# Mutation trials on a minibinder against the RimM PRC barrel domain

The target was the PRC barrel domain of ribosome maturation factor RimM from Ligilactobacillus salivarius.

Target sequence: DGNYYHHQIIGLDVFSEDNNYIGVIKEIMSPGANDVWVVKRKGSSDLLLPAIKDVIKKIDLEQNKVIIELLDGL

Starting binder sequence: NIPVLDDEKKAKLDERVKNMEPIKLDSLADALGYVMEFGEKNGLPLKQAPFLEEDGSVAAPLKDGVFFYIRKISPDSEKVEAFLLRN

A model of the two together, with the target as the first chain:
Amino acid sequence: DGNYYHHQIIGLDVFSEDNNYIGVIKEIMSPGANDVWVVKRKGSSDLLLPAIKDVIKKIDLEQNKVIIELLDGL
Amino acid sequence: NIPVLDDEKKAKLDERVKNMEPIKLDSLADALGYVMEFGEKNGLPLKQAPFLEEDGSVAAPLKDGVFFYIRKISPDSEKVEAFLLRN
Repeated sequence: DGNYYHHQIIGLDVFSEDNNYIGVIKEIMSPGANDVWVVKRKGSSDLLLPAIKDVIKKIDLEQNKVIIELLDGL
Repeated sequence: NIPVLDDEKKAKLDERVKNMEPIKLDSLADALGYVMEFGEKNGLPLKQAPFLEEDGSVAAPLKDGVFFYIRKISPDSEKVEAFLLRN
């Protein structure tokens, strides 16, 4: 319910709450208490998402997507 | 607020930090962990998801105009330097 293997997360398509496509998760960094998901974006710098509840709103493995809340500057 | 590090912004940051003592870390992952722990301990949470530039550099903005500038020590190294700055 909140615990996922990395292979379940890598490759998910990332959408905003407004259903705008952002990119695909290519990598997970595990620096400590919270993971950081690296999102590859087309023609843009990678996005470094803290994998915390304020950011990660829904994970839908059946649709191969994750919905995030955009922080300032996204 | 520094959401993207273009060449001009990077050059200005490199000049700002040239005489500062860096926080040396073994990897970007370790640096991000340091930044998030610093934010939690000081009540300065990350204000936005940072961008990872192609050359491996990152600006990580926190609350209240505080940010970390992170860069690789060389193009071929995983090791990074982090600098605590204020807008």

All structures and outcomes below were computed, and none was confirmed by experiment.

## Trial 1: A29→K, K47→Q, F51→S

Binder A29, in helix 2, lay against target M29. In strand 2, K47 grazed target L71 and D72, and F51 rested on target R41 and L47.

Predicted affinity for the triple mutation: improved. It became the working design. K29 met target S30 and P31, Q47 still grazed L71, and S51 made only faint contacts. These contacts did not single out a cause.

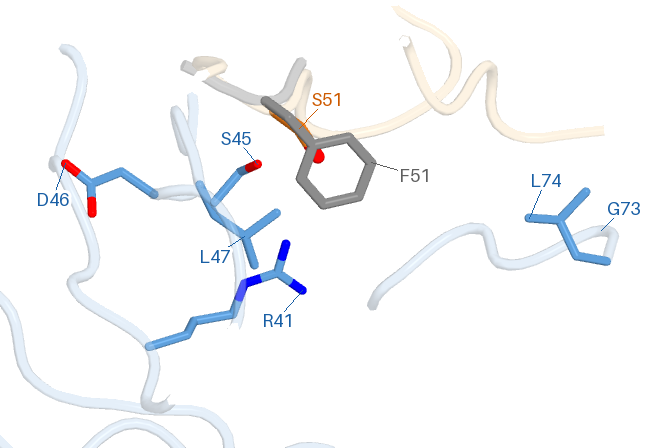
F51→S near target R41, S45, D46 and L47, with the old side chain gray, the new one orange and target residues blue. Dashes in these pictures mark polar contacts in a single prediction; only those that persist from model to model count as bonds in the text.

## Trial 2: K29→R, S51→Y

Binder K29 touched target S30 and P31, while S51 skimmed target R41 and S45 to L47.

Next to the working design, this variant was predicted to bind far worse, and it was dropped. The binder could not be placed reliably, leaving no contacts to interpret. An aromatic ring may have fitted poorly at position 51, but the arginine could also have been responsible.

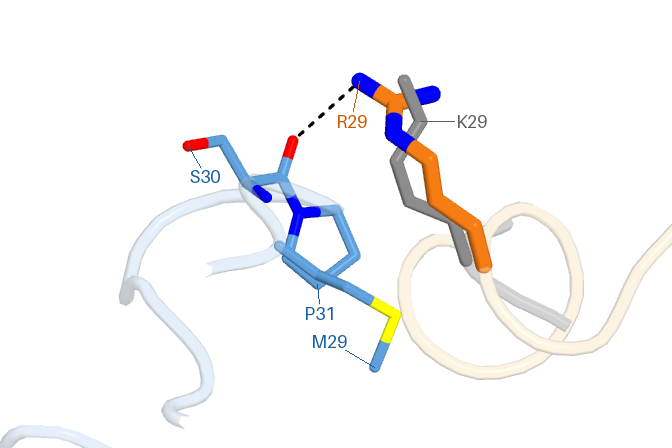
K29→R beside target M29, S30 and P31.

## Trial 3: Q48→W

Binder Q48, in strand 2, leaned on target L71.

With Q48→W introduced, the computed verdict for binding was impairment, so glutamine stayed. W48 hydrogen-bonded to the target's L71 backbone and covered L71 to L74. Binder L32 gained target P31 but lost L48, and binder K29 lost target S30. The bulky indole may have won its contacts by unsettling helix 2.

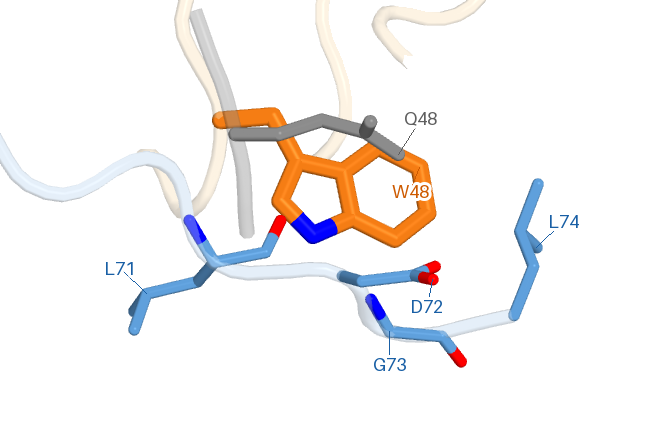
Q48→W with target L71, D72, G73 and L74.

## Trial 4: P50→L, P61→L

Binder P50, in strand 2, touched target L48 and shared a backbone hydrogen bond with it. P61, in strand 3, had no persistent target contact.

The model suggested that the pair left affinity slightly higher than before, and both were kept. The binder shifted: L50 made only light contacts, L61 reached target G73 and L74, and binder P3 and L5 gained backbone hydrogen bonds to target R41 and S45. These gains perhaps just outweighed lost contacts with target S30, V36 and L48.

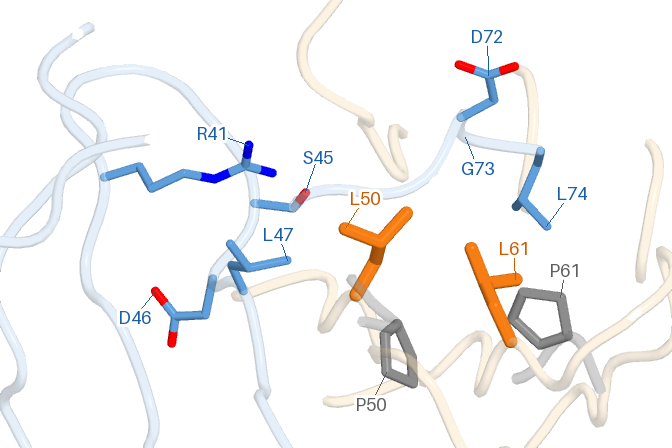
P50→L and P61→L with target R41, S45 to L47 and D72 to L74.

## Trial 5: N87→Q

N87, the binder's last residue, only brushed target L74.

Predicted affinity for N87→Q: essentially unaltered. The working design stood. The longer amide contacted target L74 and hydrogen-bonded to the G73 and L74 backbone, but binder L5 lost its bond to target S45, possibly cancelling the gain.

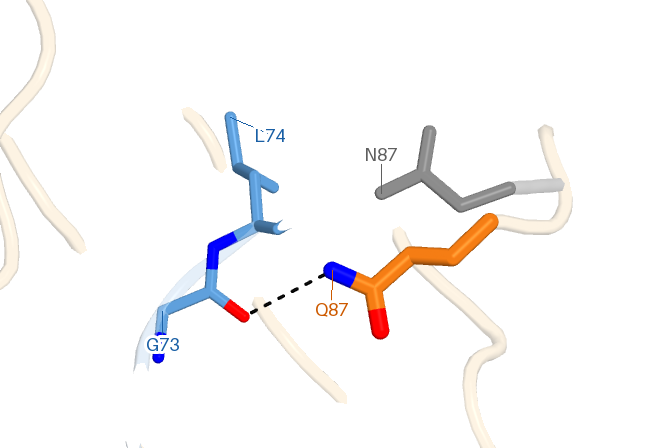
N87→Q beside target G73 and L74.

## Trial 6: L25→F, N87→Q

Binder L25, in strand 1, had no lasting contact with the target, and N87 lay at the fringe of target L74.

The variant was predicted to bind about as well as the working design and was not adopted. F25 found no partner either. Q87 touched target L74 and bonded to the G73 backbone, apparently adding little in this setting.

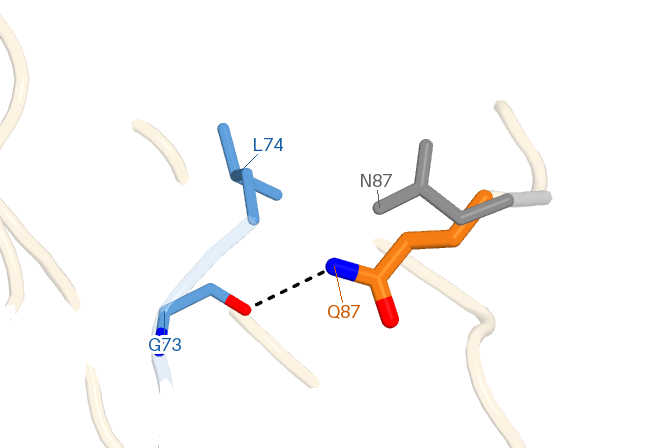
N87→Q with target G73 and L74.

## Trial 7: P3→L, M36→Y, L50→K

Binder P3, in the N-terminal loop, made a backbone hydrogen bond to target R41 and touched L70 and G73. M36, in helix 2, met target P31 and N34, while L50 skimmed target R41 and S45 to L47.

With these mutations, the modelled verdict was severe impairment, and all were discarded. The binder moved, L3 lost hold of the target, and L5 lost its bond to target S45. Y36 added target V36, P50 and a bond to the D35 backbone, while K50 hardly engaged. Loosening of the N-terminal loop was one plausible cause.

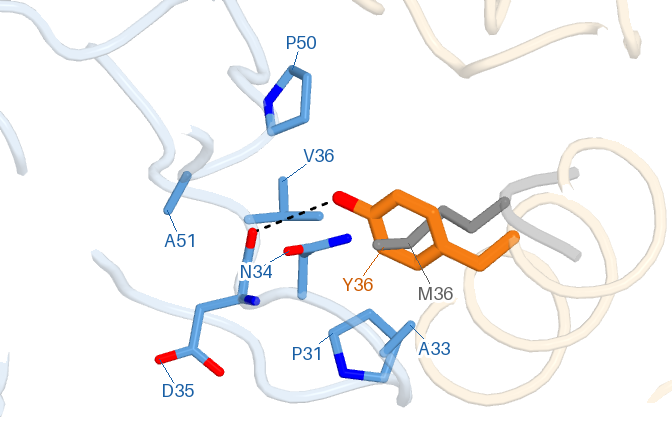
M36→Y among target P31, N34, D35, V36 and P50.

## Trial 8: P3→E

Binder P3, with its contacts to target R41, L70 and G73, was now mutated alone.

The model suggested that P3→E left affinity lower than before, so proline remained. E3 kept only target G73. The backbone bonds from binder positions 3 and 5 disappeared, although S51 gained one to target S45. Proline's rigid ring probably held the loop in a shape suited to those lost bonds.

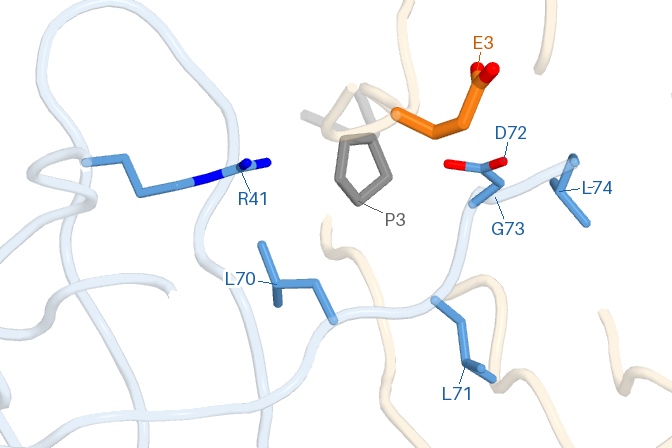
P3→E near target R41 and L70 to L74.

## Trial 9: Q48→Y

Binder Q48 now lay against target L47 and L71 and hydrogen-bonded to the L71 backbone.

Predicted affinity for Q48→Y: improved. It entered the working design. Y48 contacted target L47 and L70 and bonded to the backbone of D72 and G73. Tyrosine likely suited this site by offering a ring to the leucines and a hydroxyl to exposed backbone. Tryptophan lacked that hydroxyl, though it had been tried before the binder shifted.

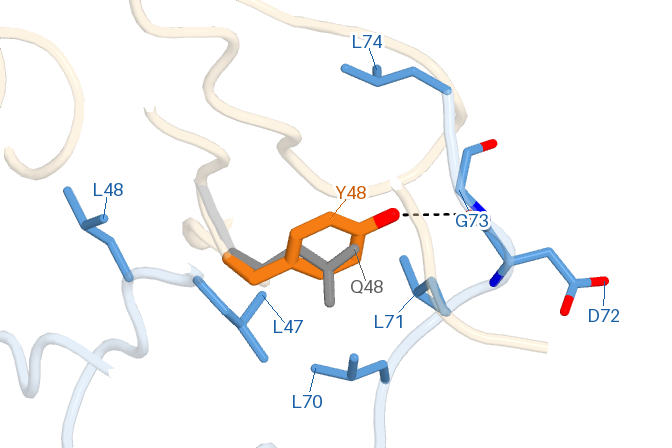
Q48→Y with target L47, L48 and L70 to L74.

## Trial 10: N87→Q

With Y48 in place, binder N87 still only grazed target L74.

Next to the working design, the N87→Q variant was predicted to bind slightly better, and it was carried forward. Q87 settled against target L74, presumably through its extra methylene. Given the earlier neutral results, the benefit seemed marginal or dependent on context.

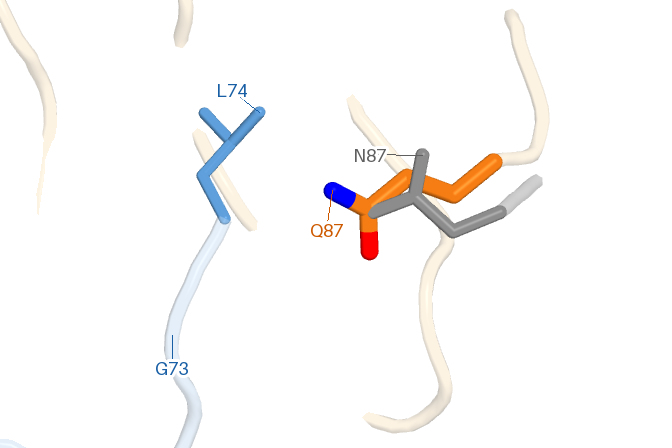
N87→Q next to target G73 and L74.

## Trial 11: L32→W, E53→D, L61→R

Binder L32, in helix 2, sat on target M29 and P31. Loop residue E53 formed salt bridges with target K26 and K40, close to the like-charged D46. L61 touched target D72 to L74.

With all three introduced, the computed verdict was a large impairment, and none was kept. W32 added target L48, D53 lost the K26 bridge, and R61 traded its packing for a salt bridge with target D72. Binder K29 and M36 lost target P31 and N34, respectively. Crowding at helix 2 or lost nonpolar contact at position 61 may have contributed.

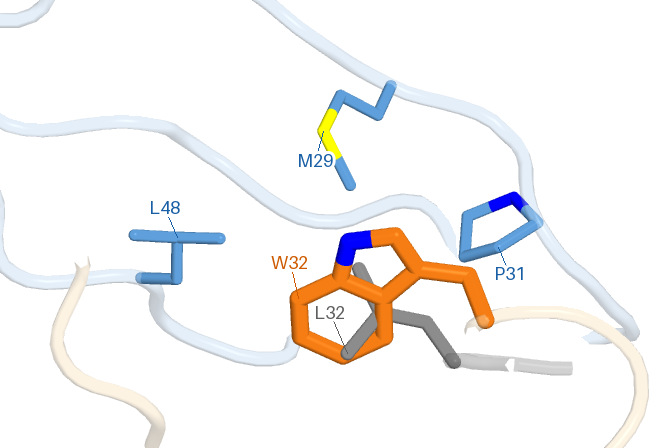
L32→W with target M29, P31 and L48.

## Trial 12: M36→L, L50→N

Binder M36 contacted target N34 and V36, and L50 lay loosely near target R41, S45 to L47 and L74.

The model suggested that the pair left affinity slightly lower, and it was set aside. L36 retained only target N34, and N50 remained peripheral. Binder P3 and L5 lost their backbone bonds to the target, which may have mattered more than the local changes.

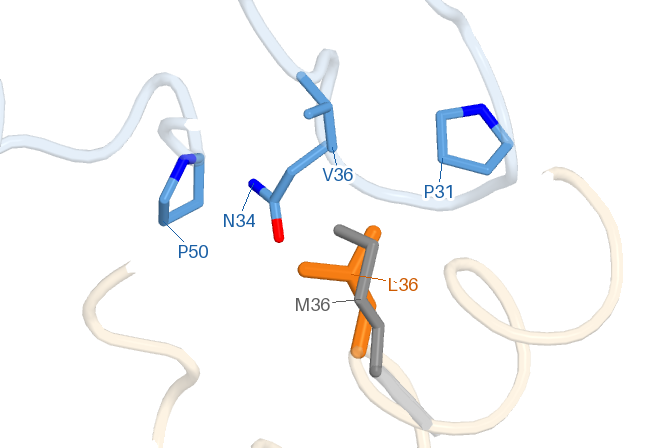
M36→L near target P31, N34, V36 and P50.

## Trial 13: I2→L, E53→K, P75→E

All three sat in binder loops. I2 touched target I22, R41 and L70, E53 bridged to target K26 and K40, and P75 had no regular partner.

Predicted affinity for the combination: about the same. It was not retained. L2 kept only target I22, E75 stayed unengaged, and K53 lay against target D46, near the like-charged K40. The salt bridges of E53 therefore appeared dispensable, unless other changes masked their loss.

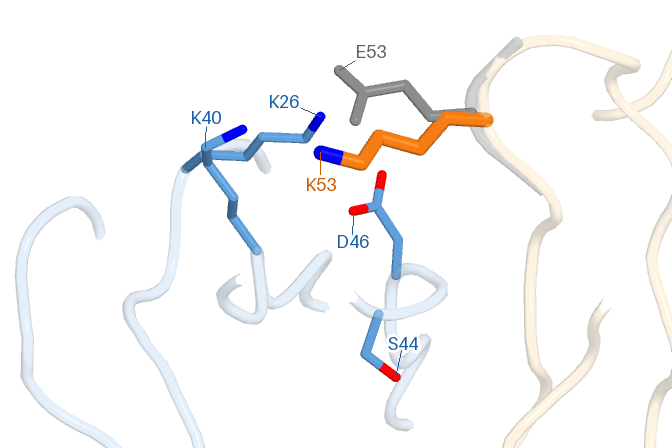
E53→K among target K26, K40, S44 and D46.

## Trial 14: L46→F, S51→M

Binder L46, in a loop, rested on target P50, and S51 shared a backbone hydrogen bond with target D46.

Compared with the working design, this variant was predicted to bind slightly better, and it took over. F46 stayed on target P50. M51 preserved the backbone bond and added packing against target D46 and L48, a plausible source of the gain, though this trial did not separate the mutations.

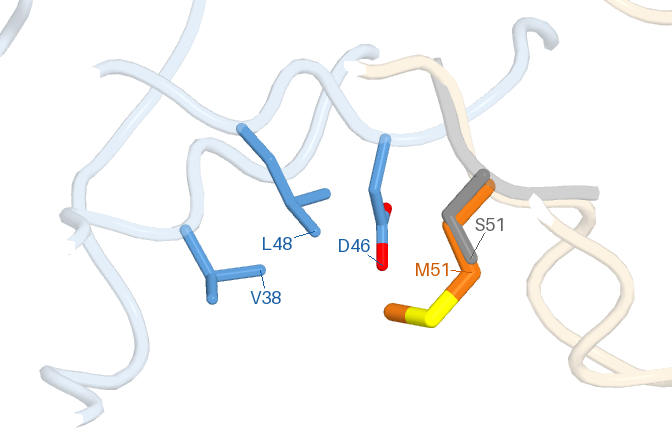
S51→M with target V38, D46 and L48.

## Trial 15: M51→S

Binder M51, lying across target D46 and L48, was reverted while F46 stayed.

With M51→S introduced, the predicted verdict was impairment, so methionine was retained. S51 held the backbone bond but lost the packing. This isolated the methionine's contribution: its flexible, nonpolar chain probably covered surface that serine could not reach.

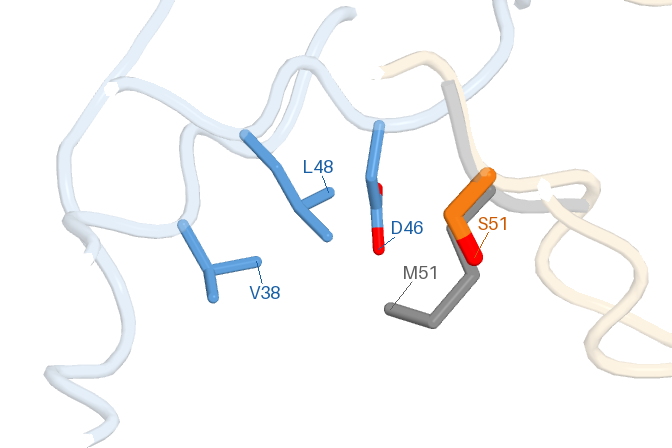
M51→S with target V38, D46 and L48.

## Trial 16: Q47→L, Y48→S

In binder strand 2, Q47 touched target L71, and Y48 lay against target L47.

The model suggested that these mutations left affinity lower than before, and both were dropped. L47 on the binder still met target L71, but S48 made only glancing contacts, and binder F67 and Q87 lost target L74. Removal of the tyrosine ring was the likelier cause, consistent with trial 9.

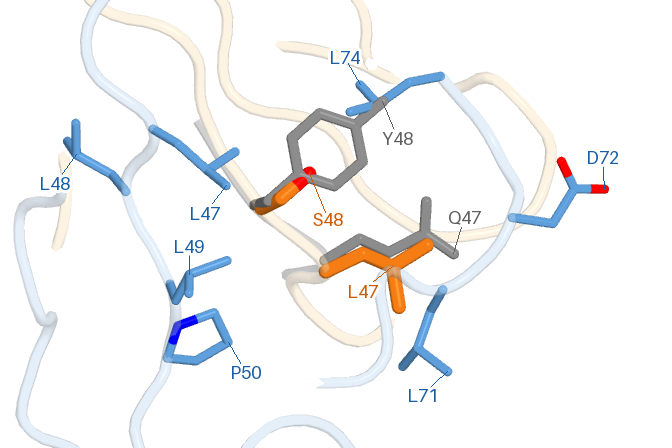
Y48→S and Q47→L near target L47 to P50, L71, D72 and L74.

## Trial 17: N1→Q, V4→D, E53→P

In the binder's loops, N1 had no stable contact, V4 skimmed target R41, S44 and S45, and E53 still bridged to target K26 and K40 beside D46.

Predicted affinity for this set: slightly improved. All three were kept. D4 formed a salt bridge with target R41, touched S44 and hydrogen-bonded to S45, including its backbone. Q1 stayed free, and P53 gave up both the bridges and the repulsion from target D46. Aspartate seemed well matched to its basic and hydroxyl-bearing neighbours, but its effect was not isolated.

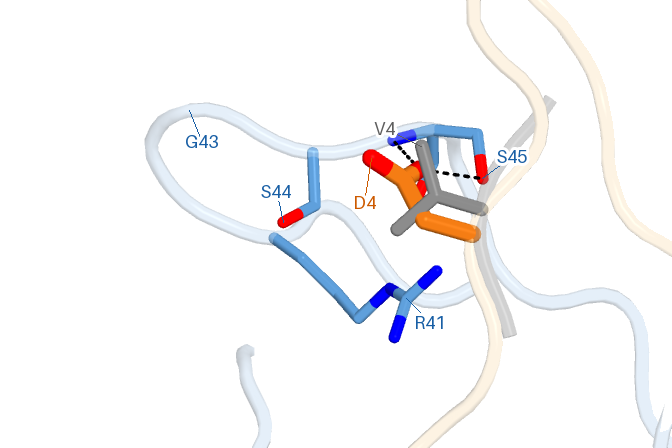
V4→D with target R41, G43, S44 and S45.

## Trial 18: D14→E, R86→K

Neither binder D14, in helix 1, nor R86, in strand 5, touched the target consistently.

Next to the working design, the variant was predicted to bind about equally well, and it was not adopted. E14 and K86 also stayed off the interface, probably explaining why these charge-preserving swaps mattered little.

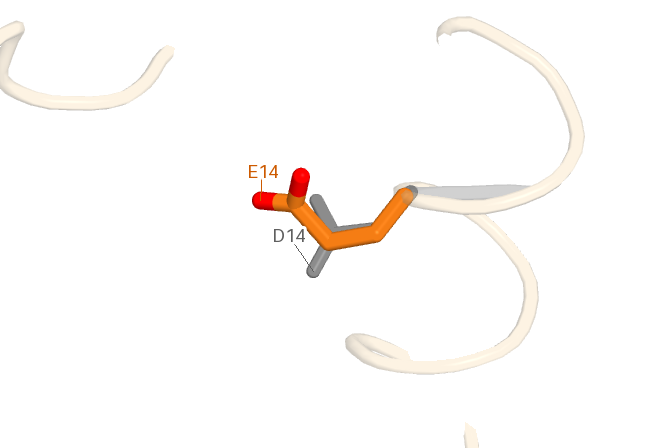
D14→E, with no target residue near enough to be drawn.

## The final design

The best design came from trial 17 and was predicted to bind far better than the start, with a confidently modelled interface. It carried N1→Q, V4→D, A29→K, L46→F, K47→Q, Q48→Y, P50→L, F51→M, E53→P, P61→L and N87→Q.

Final binder sequence: QIPDLDDEKKAKLDERVKNMEPIKLDSLKDALGYVMEFGEKNGLPFQYALMLPEDGSVAALLKDGVFFYIRKISPDSEKVEAFLLRQ

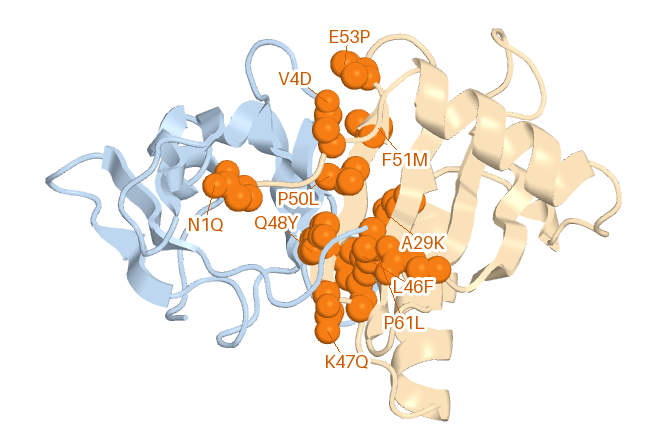
The final complex, with the target pale blue, the binder pale orange and side chains that differ from the start as orange spheres.

## What the predictions favored

The predictions favored a binder strand paired with the target's, through backbone bonds from binder A49 and M51 to target L48 and D46. Single mutations supported tyrosine at binder position 48, combining leucine packing with hydrogen bonds to the target's C-terminal backbone, a flexible nonpolar methionine at 51, and proline at 3, beside target R41.

Support elsewhere was less direct. An acidic side chain at position 4 suited target R41 and S45. Nonpolar binder residues L28, L32 and M36 covered target M29 and P31, and F46 met target P50. Binder L50, A59, L61, F67 and Q87 gathered around target G73 and L74.

The predictions argued against glutamate at 3, serine in place of methionine at 51, and tryptophan at 48, at least in the earlier pose. Serine at 48, tyrosine at 51, large aromatics at 32 or 36, and positive charges at 50 or 61 were suspect only as parts of losing combinations. Overall, new contacts tended not to pay when the N-terminal loop lost its backbone bonds to the target.